# Reviewing a nanobody against a Nitrosotenuis output domain protein

A methionine at the end of a helix stood out in this site, with its backbone hydrogen-bonded to the nanobody and its side chain lying against both CDR1 and CDR2. It belonged to the target, the Nitrosopumilus output domain-containing protein from Nitrosotenuis. All structures and binding outcomes described here were predicted by computation, and none was measured.

Target sequence: MDTENNAKRALLAFAVESTLLRMGKPVYEKVTSKLEKDYNCYIPDCQENPEFLKRVLQDIFGDAYDDIINEIRTELGEFISQKYFDDFIKTLAR

Starting nanobody (VHH): DVQLVESGGGLVQAGGSLRLSCAASGFTFSDYYMYWGRQAPGKGREWVSGIFVDGSFTAYAKSVKGRFTISRDNAKNTLYLQMNNLKPEDTALYYCARMGDGYNPDDYWGQGTQVTVSS

Backbone model:
């Protein structure tokens, strides 16, 4: 249903943004600035453009990238058992 | 001016422990993701461990997981690395680092503190 899909999209965006803000507003702004500059997109677009988010996070975080992905997975909690969220995390982790 | 000053390094036998400290100044410490890196002689820099602003999440390179513990005290503007069960391959210059931001994207690194692990 469109309402259920909108709720899943909002939860995914929240998990990504919440994780980045827990790393600090300066880090959050670094990520959002690079997404806009390099790909003309925003974090709320992350389910539509997971490859752009992946590339930006890898560039910024380097060897720490896996830890960021693991924490986004943790923010999703039990929802990770659903294919929609599991697929998103697998795309970032690949 | 951003300053990161590491201390606590030294010479230790394999299996031993050290605790590193990093005194931070010139920025709002509690706003920033902080991490430790290291550089062995003749090698590039290697990320070791990172910590979120409130200490709620910590992360470790595979080679140190289970042996090293990162922590922070935001009231004292200080980052720590507890290193247990040290191995000769942990021998390196250890750096405290603050991630850059949207205006100044380069990370800030301290001068480092030497850790030497003898067999």
């Amino acid at each position: 249903m469109d309402t259920e899909n909108n709720a899943k999209r909002a939860l995914l965006a929240f998990a990504v943004e919440s994780t980045l803000l827990r790393m600090g507003k300066p880090v959050y702004e670094k990520v959002t600035s690079k997404l806009e500059k390099d790909y003309n997109c925003y974090i709320p677009d992350c389910q539509e453009n997971p490859e752009f988010l992946k590339r930006v996070l890898q560039d910024i975080f380097g060897d720490a990238y896996d830890d960021i992905i693991n924490e986004i997975r943790t923010e999703l909690g039990e929802f990770i058992s659903q294919k929609y969220f599991d697929d998103f995390i697998k795309t970032l982790a690949r | 001016d951003v300053q990161l000053v590491e201390s606590g390094g030294g010479l230790v036998q394999a299996g031993g422990s050290l605790r590193l400290s990093c005194a931070a100044s010139g920025f709002t410490f509690s706003d920033y993701y902080m991490y430790w890196g290291r550089q062995a002689p003749g090698k590039g820099r290697e990320w070791v461990s990172g910590i979120f602003v409130d200490g709620s999440f910590t992360a470790y390179a595979k080679s140190v997981k289970g042996r090293f513990t990162i922590s922070r005290d935001n009231a004292k503007n200080t980052l720590y690395l507890q290193m247990n069960n040290l191995k000769p391959e942990d021998t390196a210059l250890y750096y405290c680092a603050r991630m850059g931001d949207g205006y100044n994207p380069d990370d800030y690194w301290g001068q480092g503190t030497q850790v030497t692990v003898s067999s």

Numbering runs sequentially along each chain and follows no antibody scheme. In the starting model, the nanobody's Y33, F52 and V53 gathered around that methionine, target M23. CDR2 also reached the target's R22, D67 and E71, while CDR3 met its P26, V27, K30, I60 and F61. Each design made one substitution in the incumbent, the best design up to that point, and was compared with it.

## 1. F57L

Predicted affinity decreased sharply with F57L in CDR2. The phenylalanine had rested against target D67 and E71, one helical turn apart, whereas the leucine design could not be placed reliably on the target. Leucine is hydrophobic but lacks a broad, flat face, which may have been needed to lie across these side chains. The starting design remained the incumbent.

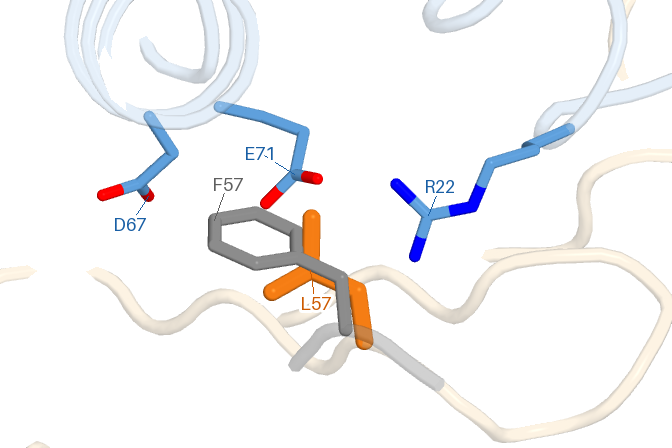
F57L is shown with target R22, D67 and E71, with the old side chain in gray, the new one in orange and target residues in blue. Only one of the repeated predictions is pictured each time, with dashes for its possible hydrogen bonds; the discussion ignores those that don't recur across predictions.

## 2. F57K

F57K was predicted to be deleterious and was dropped, though the loss was smaller than with leucine. A lysine could in principle pair with the target's acidic D67 or E71, but no dependable binding arrangement emerged. Its charge may have compensated in part for the missing ring.

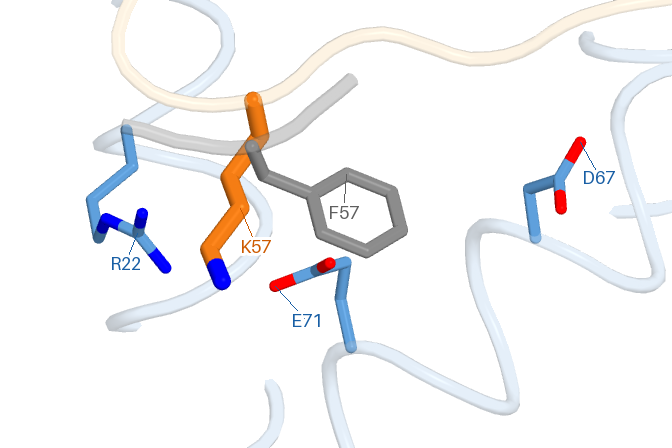
F57K is shown beside target R22, D67 and E71.

## 3. S56D

Computed binding went down with S56D in CDR2, so serine stayed. It had formed a hydrogen bond to target R22. Aspartate can form a salt bridge with arginine, but this complex was too uncertain to show one. A complementary charge was apparently no replacement for the small hydroxyl.

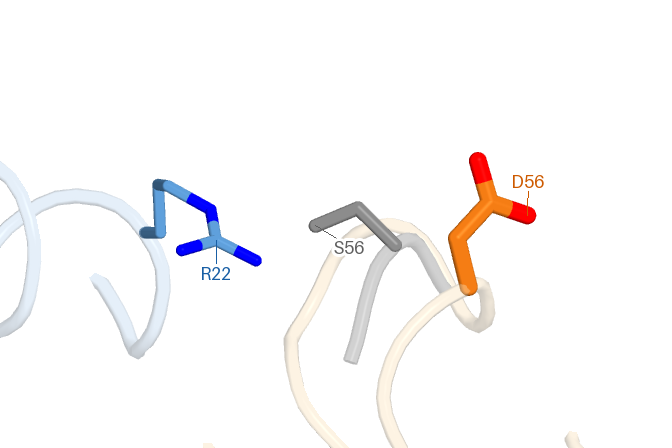
S56D appears next to target R22.

## 4. F52Y

F52Y, also in CDR2, caused a large decrease in predicted affinity and was discarded. The phenylalanine had nestled among target T19, R22, M23 and I68, spanning two helices. With tyrosine, the nanobody's position became uncertain. The added hydroxyl may have found neither room nor a hydrogen-bond partner in that niche.

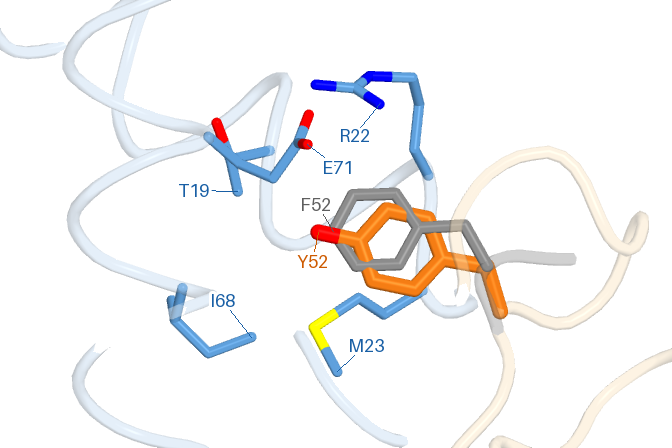
F52Y is drawn among target T19, R22, M23, I68 and E71.

## 5. D101E

The CDR3 substitution D101E was predicted to be strongly deleterious, leaving the incumbent unchanged. Aspartate had leaned on target P26, and the glutamate design gave no trustworthy complex. Because the charge was conserved, the extra methylene was the likely difficulty, either at the interface or within the loop.

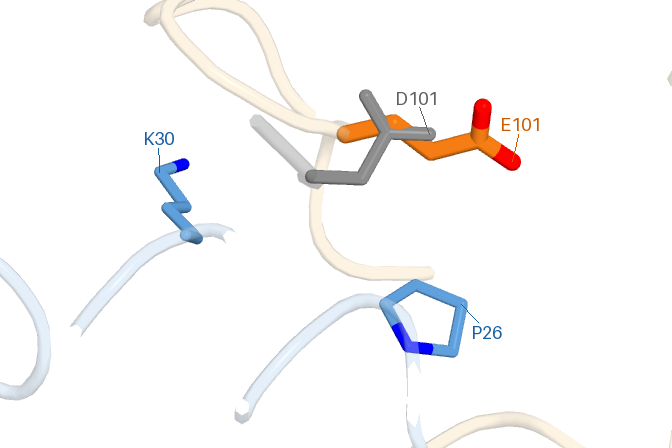
D101E is shown with target P26 and K30.

## 6. A59Y

With A59Y at the end of CDR2, computed binding went down steeply, and alanine was retained. Its methyl group had touched target D67. The tyrosine design had no well-defined placement, so crowding of the target helix by the much larger side chain was only a plausible explanation.

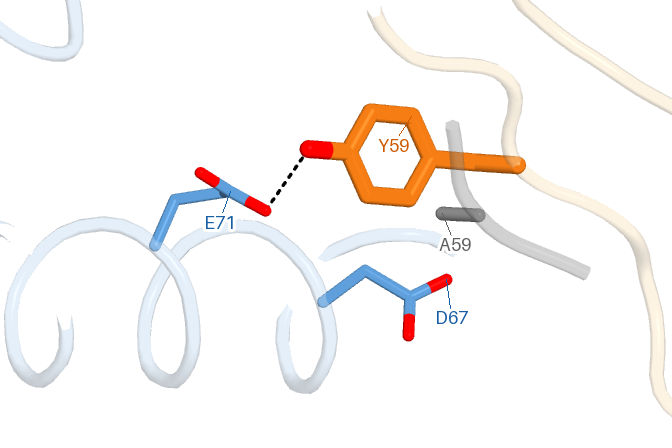
A59Y appears alongside target D67 and E71.

## 7. D101I

Predicted affinity fell far below the incumbent's with D101I, which was not kept. A hydrophobic residue might seem a natural partner for target P26, the aspartate's neighbor, yet the nanobody no longer settled convincingly on the site. Together with D101E, this suggested that CDR3 needed a side chain both short and polar here.

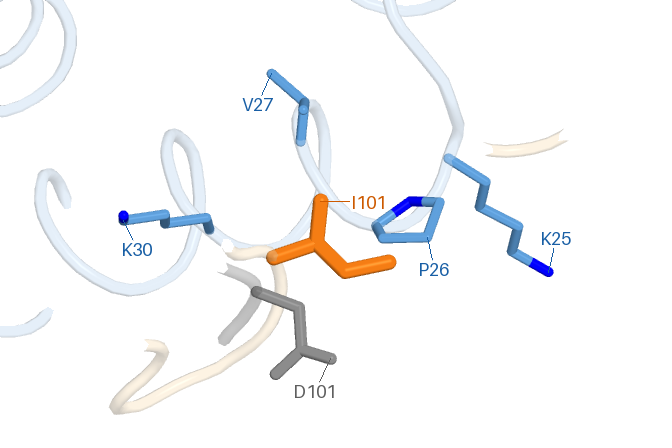
D101I is laid onto the earlier design's pose, with target K25, P26, V27 and K30.

## 8. F52K

F52K sent computed binding down sharply and was rejected. It removed the ring that had lain against target M23 and I68 and their neighbors, and no reliable interface remained to inspect. Burying a charge there would probably be costly. Both lysine and tyrosine put a polar tip where the target seemed to prefer a plain hydrocarbon.

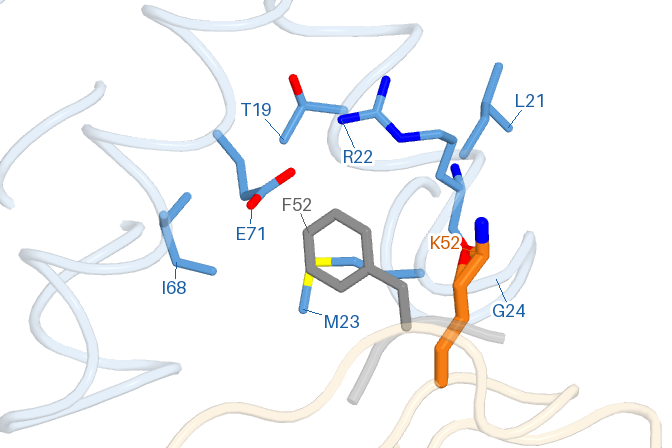
F52K is shown among target T19, L21, R22, M23, G24, I68 and E71.

## 9. M99I

A large decrease in predicted affinity followed M99I in CDR3, so the incumbent stood. Methionine had reached a hydrophobic patch formed by target V27, I60 and F61, while the isoleucine design's contacts could not be established. Isoleucine is also nonpolar, but it is shorter and branches next to the backbone, so shape may have mattered more than hydrophobicity.

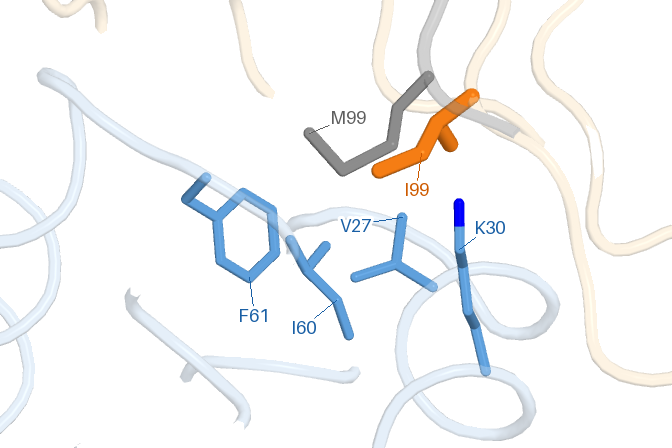
M99I is drawn with target V27, K30, I60 and F61.

## 10. S56Q

S56Q was predicted to be highly deleterious and was set aside. Glutamine could in principle have inherited the serine's hydrogen bond to target R22, but the prediction left the binding mode unresolved. Its polar group sits much farther from the backbone and may have overshot the arginine.

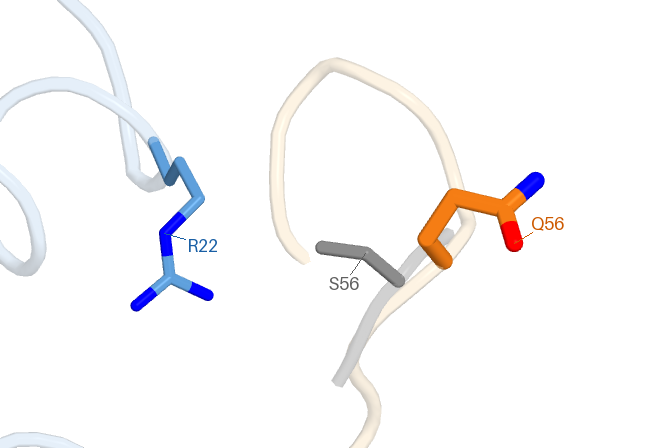
S56Q is shown beside target R22.

## 11. S56I

Computed binding dropped heavily with S56I, and serine was again retained. Isoleucine has no side-chain group that can hydrogen-bond to target R22, and the design found no credible fit. Acidic, amide and hydrophobic replacements had all lost ground, pointing to a preference for serine's small size, its hydroxyl or both.

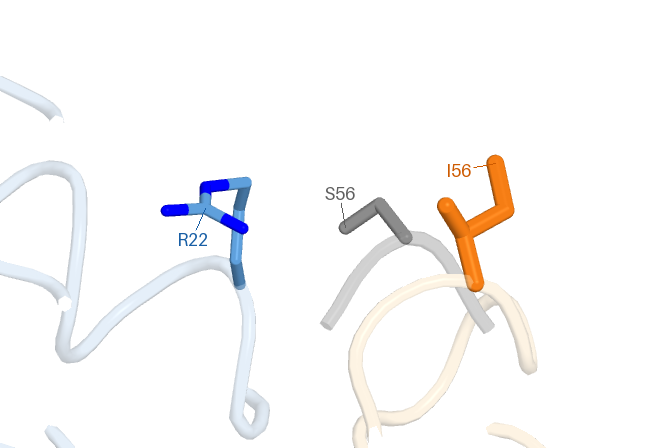
S56I appears with target R22.

## 12. D31S

D31S in CDR1 was predicted to be neutral and did not displace the incumbent. Aspartate had sat against target P26, whereas serine only grazed the stretch from M23 to P26. Losing both the charge and the closer contact made little difference, which implied that this position contributed little.

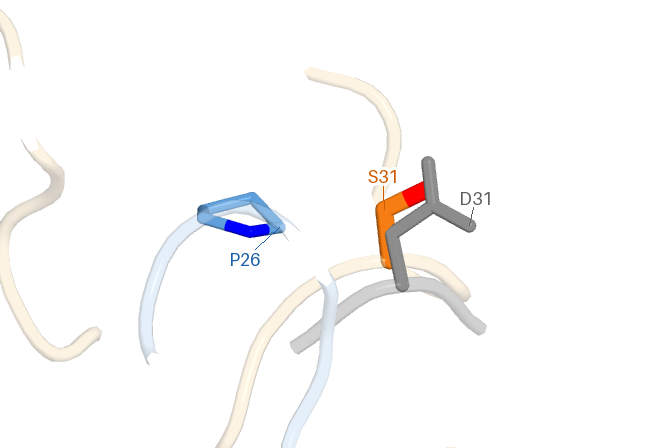
D31S is shown next to target P26.

## 13. Y33T

Predicted affinity decreased greatly with Y33T in CDR1, and the substitution was abandoned. Tyrosine had engaged target M23 through both close packing and a hydrogen bond between the backbones. Threonine could make the same backbone bond, yet its design had no dependable orientation on the target. The ring probably helped to cover M23 and hold the backbones in register.

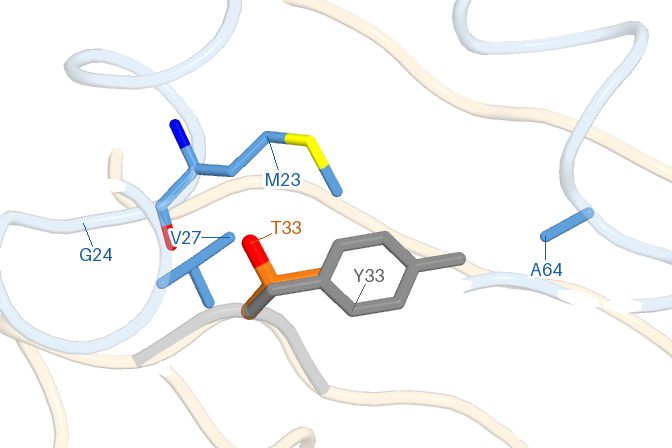
Y33T is laid onto the earlier design's pose, with target M23, G24, V27 and A64.

## 14. Y32N

Predicted affinity increased with Y32N in CDR1, and this design became the incumbent. Tyrosine had pressed against target P26, while the smaller asparagine only brushed M23 and P26. The contacts did not explain the gain. Asparagine may have eased crowding or favored a useful loop conformation next to the nanobody's Y33.

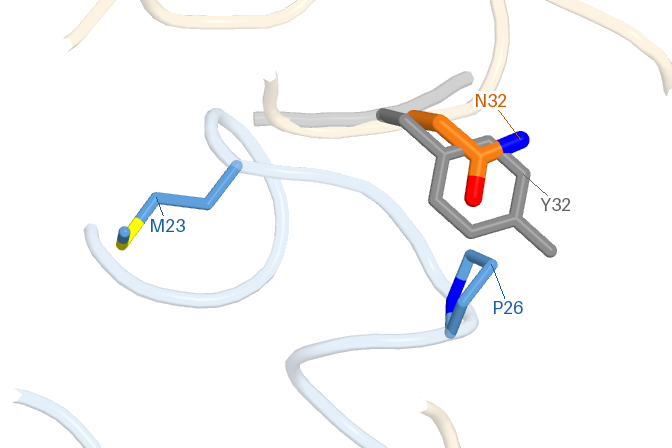
Y32N is drawn with target M23 and P26.

## 15. P105D

Added to the Y32N incumbent, P105D in CDR3 was predicted to be strongly deleterious and was not carried forward. The proline backbone had accepted a hydrogen bond from target K30. Aspartate offered that lysine an opposite charge, but the modelled complex became unreliable. Proline's rigidity may have been what presented the carbonyl and kept the loop in shape.

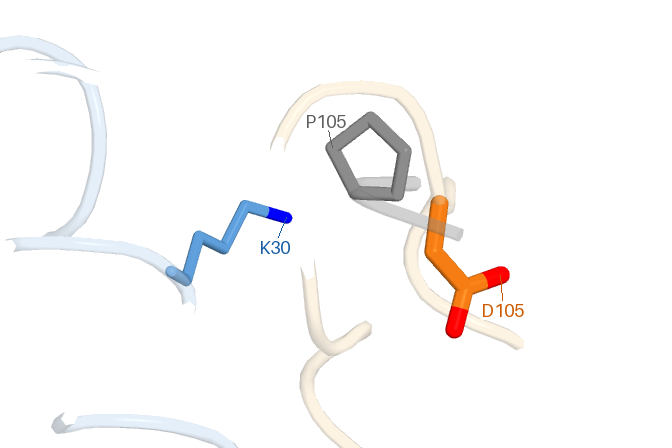
P105D is shown beside target K30.

## 16. A59H

Computed binding went up sharply with A59H, which joined Y32N in the new incumbent. Where alanine had simply touched target D67, histidine kept the contact and added a hydrogen bond. Elsewhere, the nanobody's F52 lost its contact with target T19.

The new bond was the likeliest source of the gain, since an imidazole can donate to a carboxylate at short reach. Tyrosine is also a donor, but it is longer and may not have fitted. That comparison was imperfect, because A59Y had been tested without Y32N.

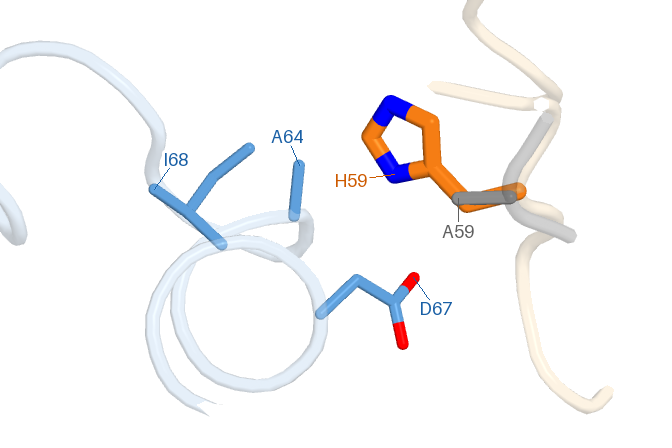
A59H appears with target A64, D67 and I68.

## 17. M99F

M99F decreased predicted affinity by a wide margin, and the incumbent with Y32N and A59H held. Phenylalanine met target V27, I60 and F61 just as methionine had, so the contacts alone did not account for the loss. As with isoleucine, a stiffer, wider side chain may have adapted less well to the patch.

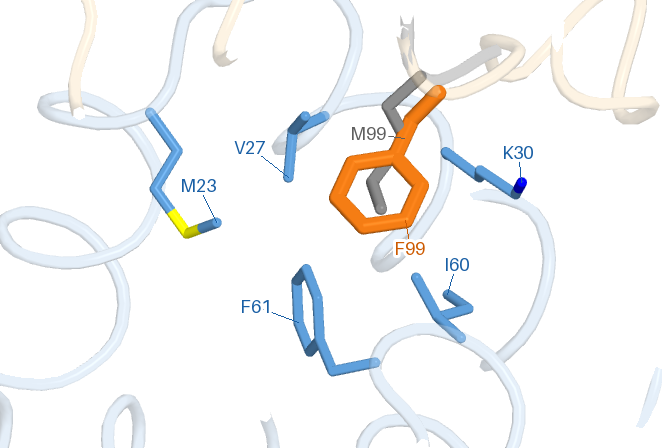
M99F is shown among target M23, V27, K30, I60 and F61.

## 18. M99E

Computed binding was essentially unchanged by M99E, so methionine stayed. Glutamate remained against target V27, gave up I60 and F61, and formed a salt bridge with K30. The ion pair plausibly offset the lost hydrophobic contact. Glutamate and methionine share a slender, flexible stem that isoleucine and phenylalanine lack, which could explain all the results at this position.

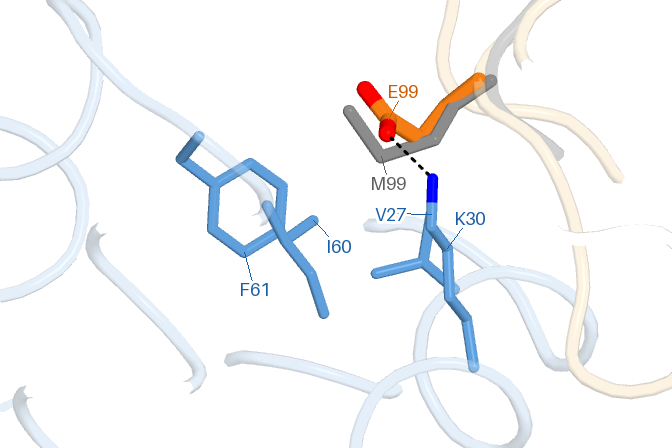
M99E is drawn with target V27, K30, I60 and F61.

## 19. D101I

Repeated in the incumbent carrying Y32N and A59H, D101I was again predicted to be strongly deleterious and was dropped. Aspartate had still rested on target P26, and isoleucine once more left the nanobody's placement in doubt. The gains in CDR1 and CDR2 did not rescue it, consistent with a requirement local to CDR3.

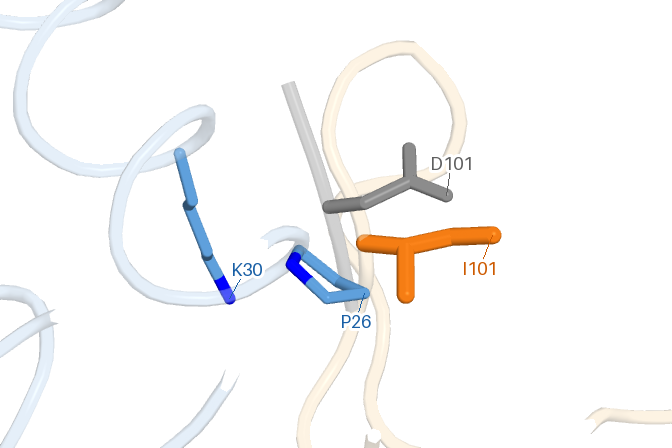
D101I is shown with target P26 and K30.

## The best design and the target's preferences

The best design carried Y32N and A59H. Its predicted affinity was far higher than that of the starting nanobody, and its interface was modelled with confidence.

Final nanobody: DVQLVESGGGLVQAGGSLRLSCAASGFTFSDNYMYWGRQAPGKGREWVSGIFVDGSFTHYAKSVKGRFTISRDNAKNTLYLQMNNLKPEDTALYYCARMGDGYNPDDYWGQGTQVTVSS

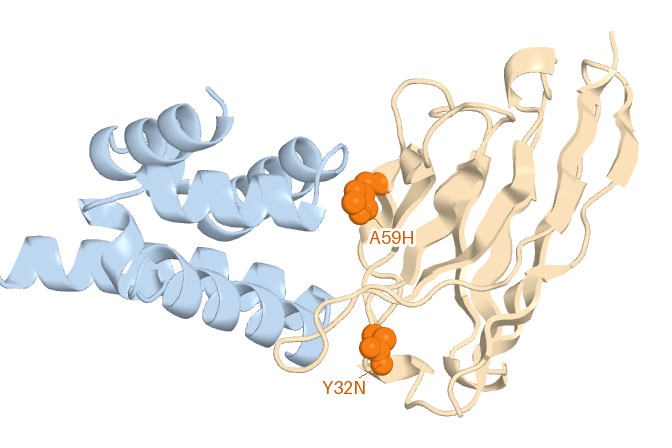
The whole final complex is shown with the target in pale blue, the nanobody in pale orange and the side chains changed by Y32N and A59H as orange spheres.

The predictions favored aromatic cover for target M23, supplied by the nanobody's Y33 and F52, along with backbone hydrogen bonds from Y33 to target M23 and from V53 to target R22. They also favored a small serine at binder position 56 facing R22. Along the target's acidic helix, the preferred partners were a phenylalanine at binder position 57, lying over D67 and E71, and a histidine at 59, hydrogen-bonded to D67. In CDR1, asparagine was preferred to tyrosine at 32, and position 31 accepted serine.

In CDR3, the models favored a slender, flexible side chain at 99, either methionine on the hydrophobic patch or glutamate reaching target K30, together with aspartate at 101 and proline at 105. The nanobody's framework W47 lay against target D63 and A64, and its D107 formed a salt bridge with target K30. Like V53, neither was varied, so their importance remained untested.

The predictions argued against removing the rings at binder positions 33 and 57, adding a polar tip at 52, enlarging 56, placing tyrosine at 59, putting a beta-branched or aromatic residue at 99, or making 101 longer or hydrophobic. Charge matching alone never raised predicted affinity at 56, 57, 99 or 105, so side-chain size and shape appeared to be the better guide to this site.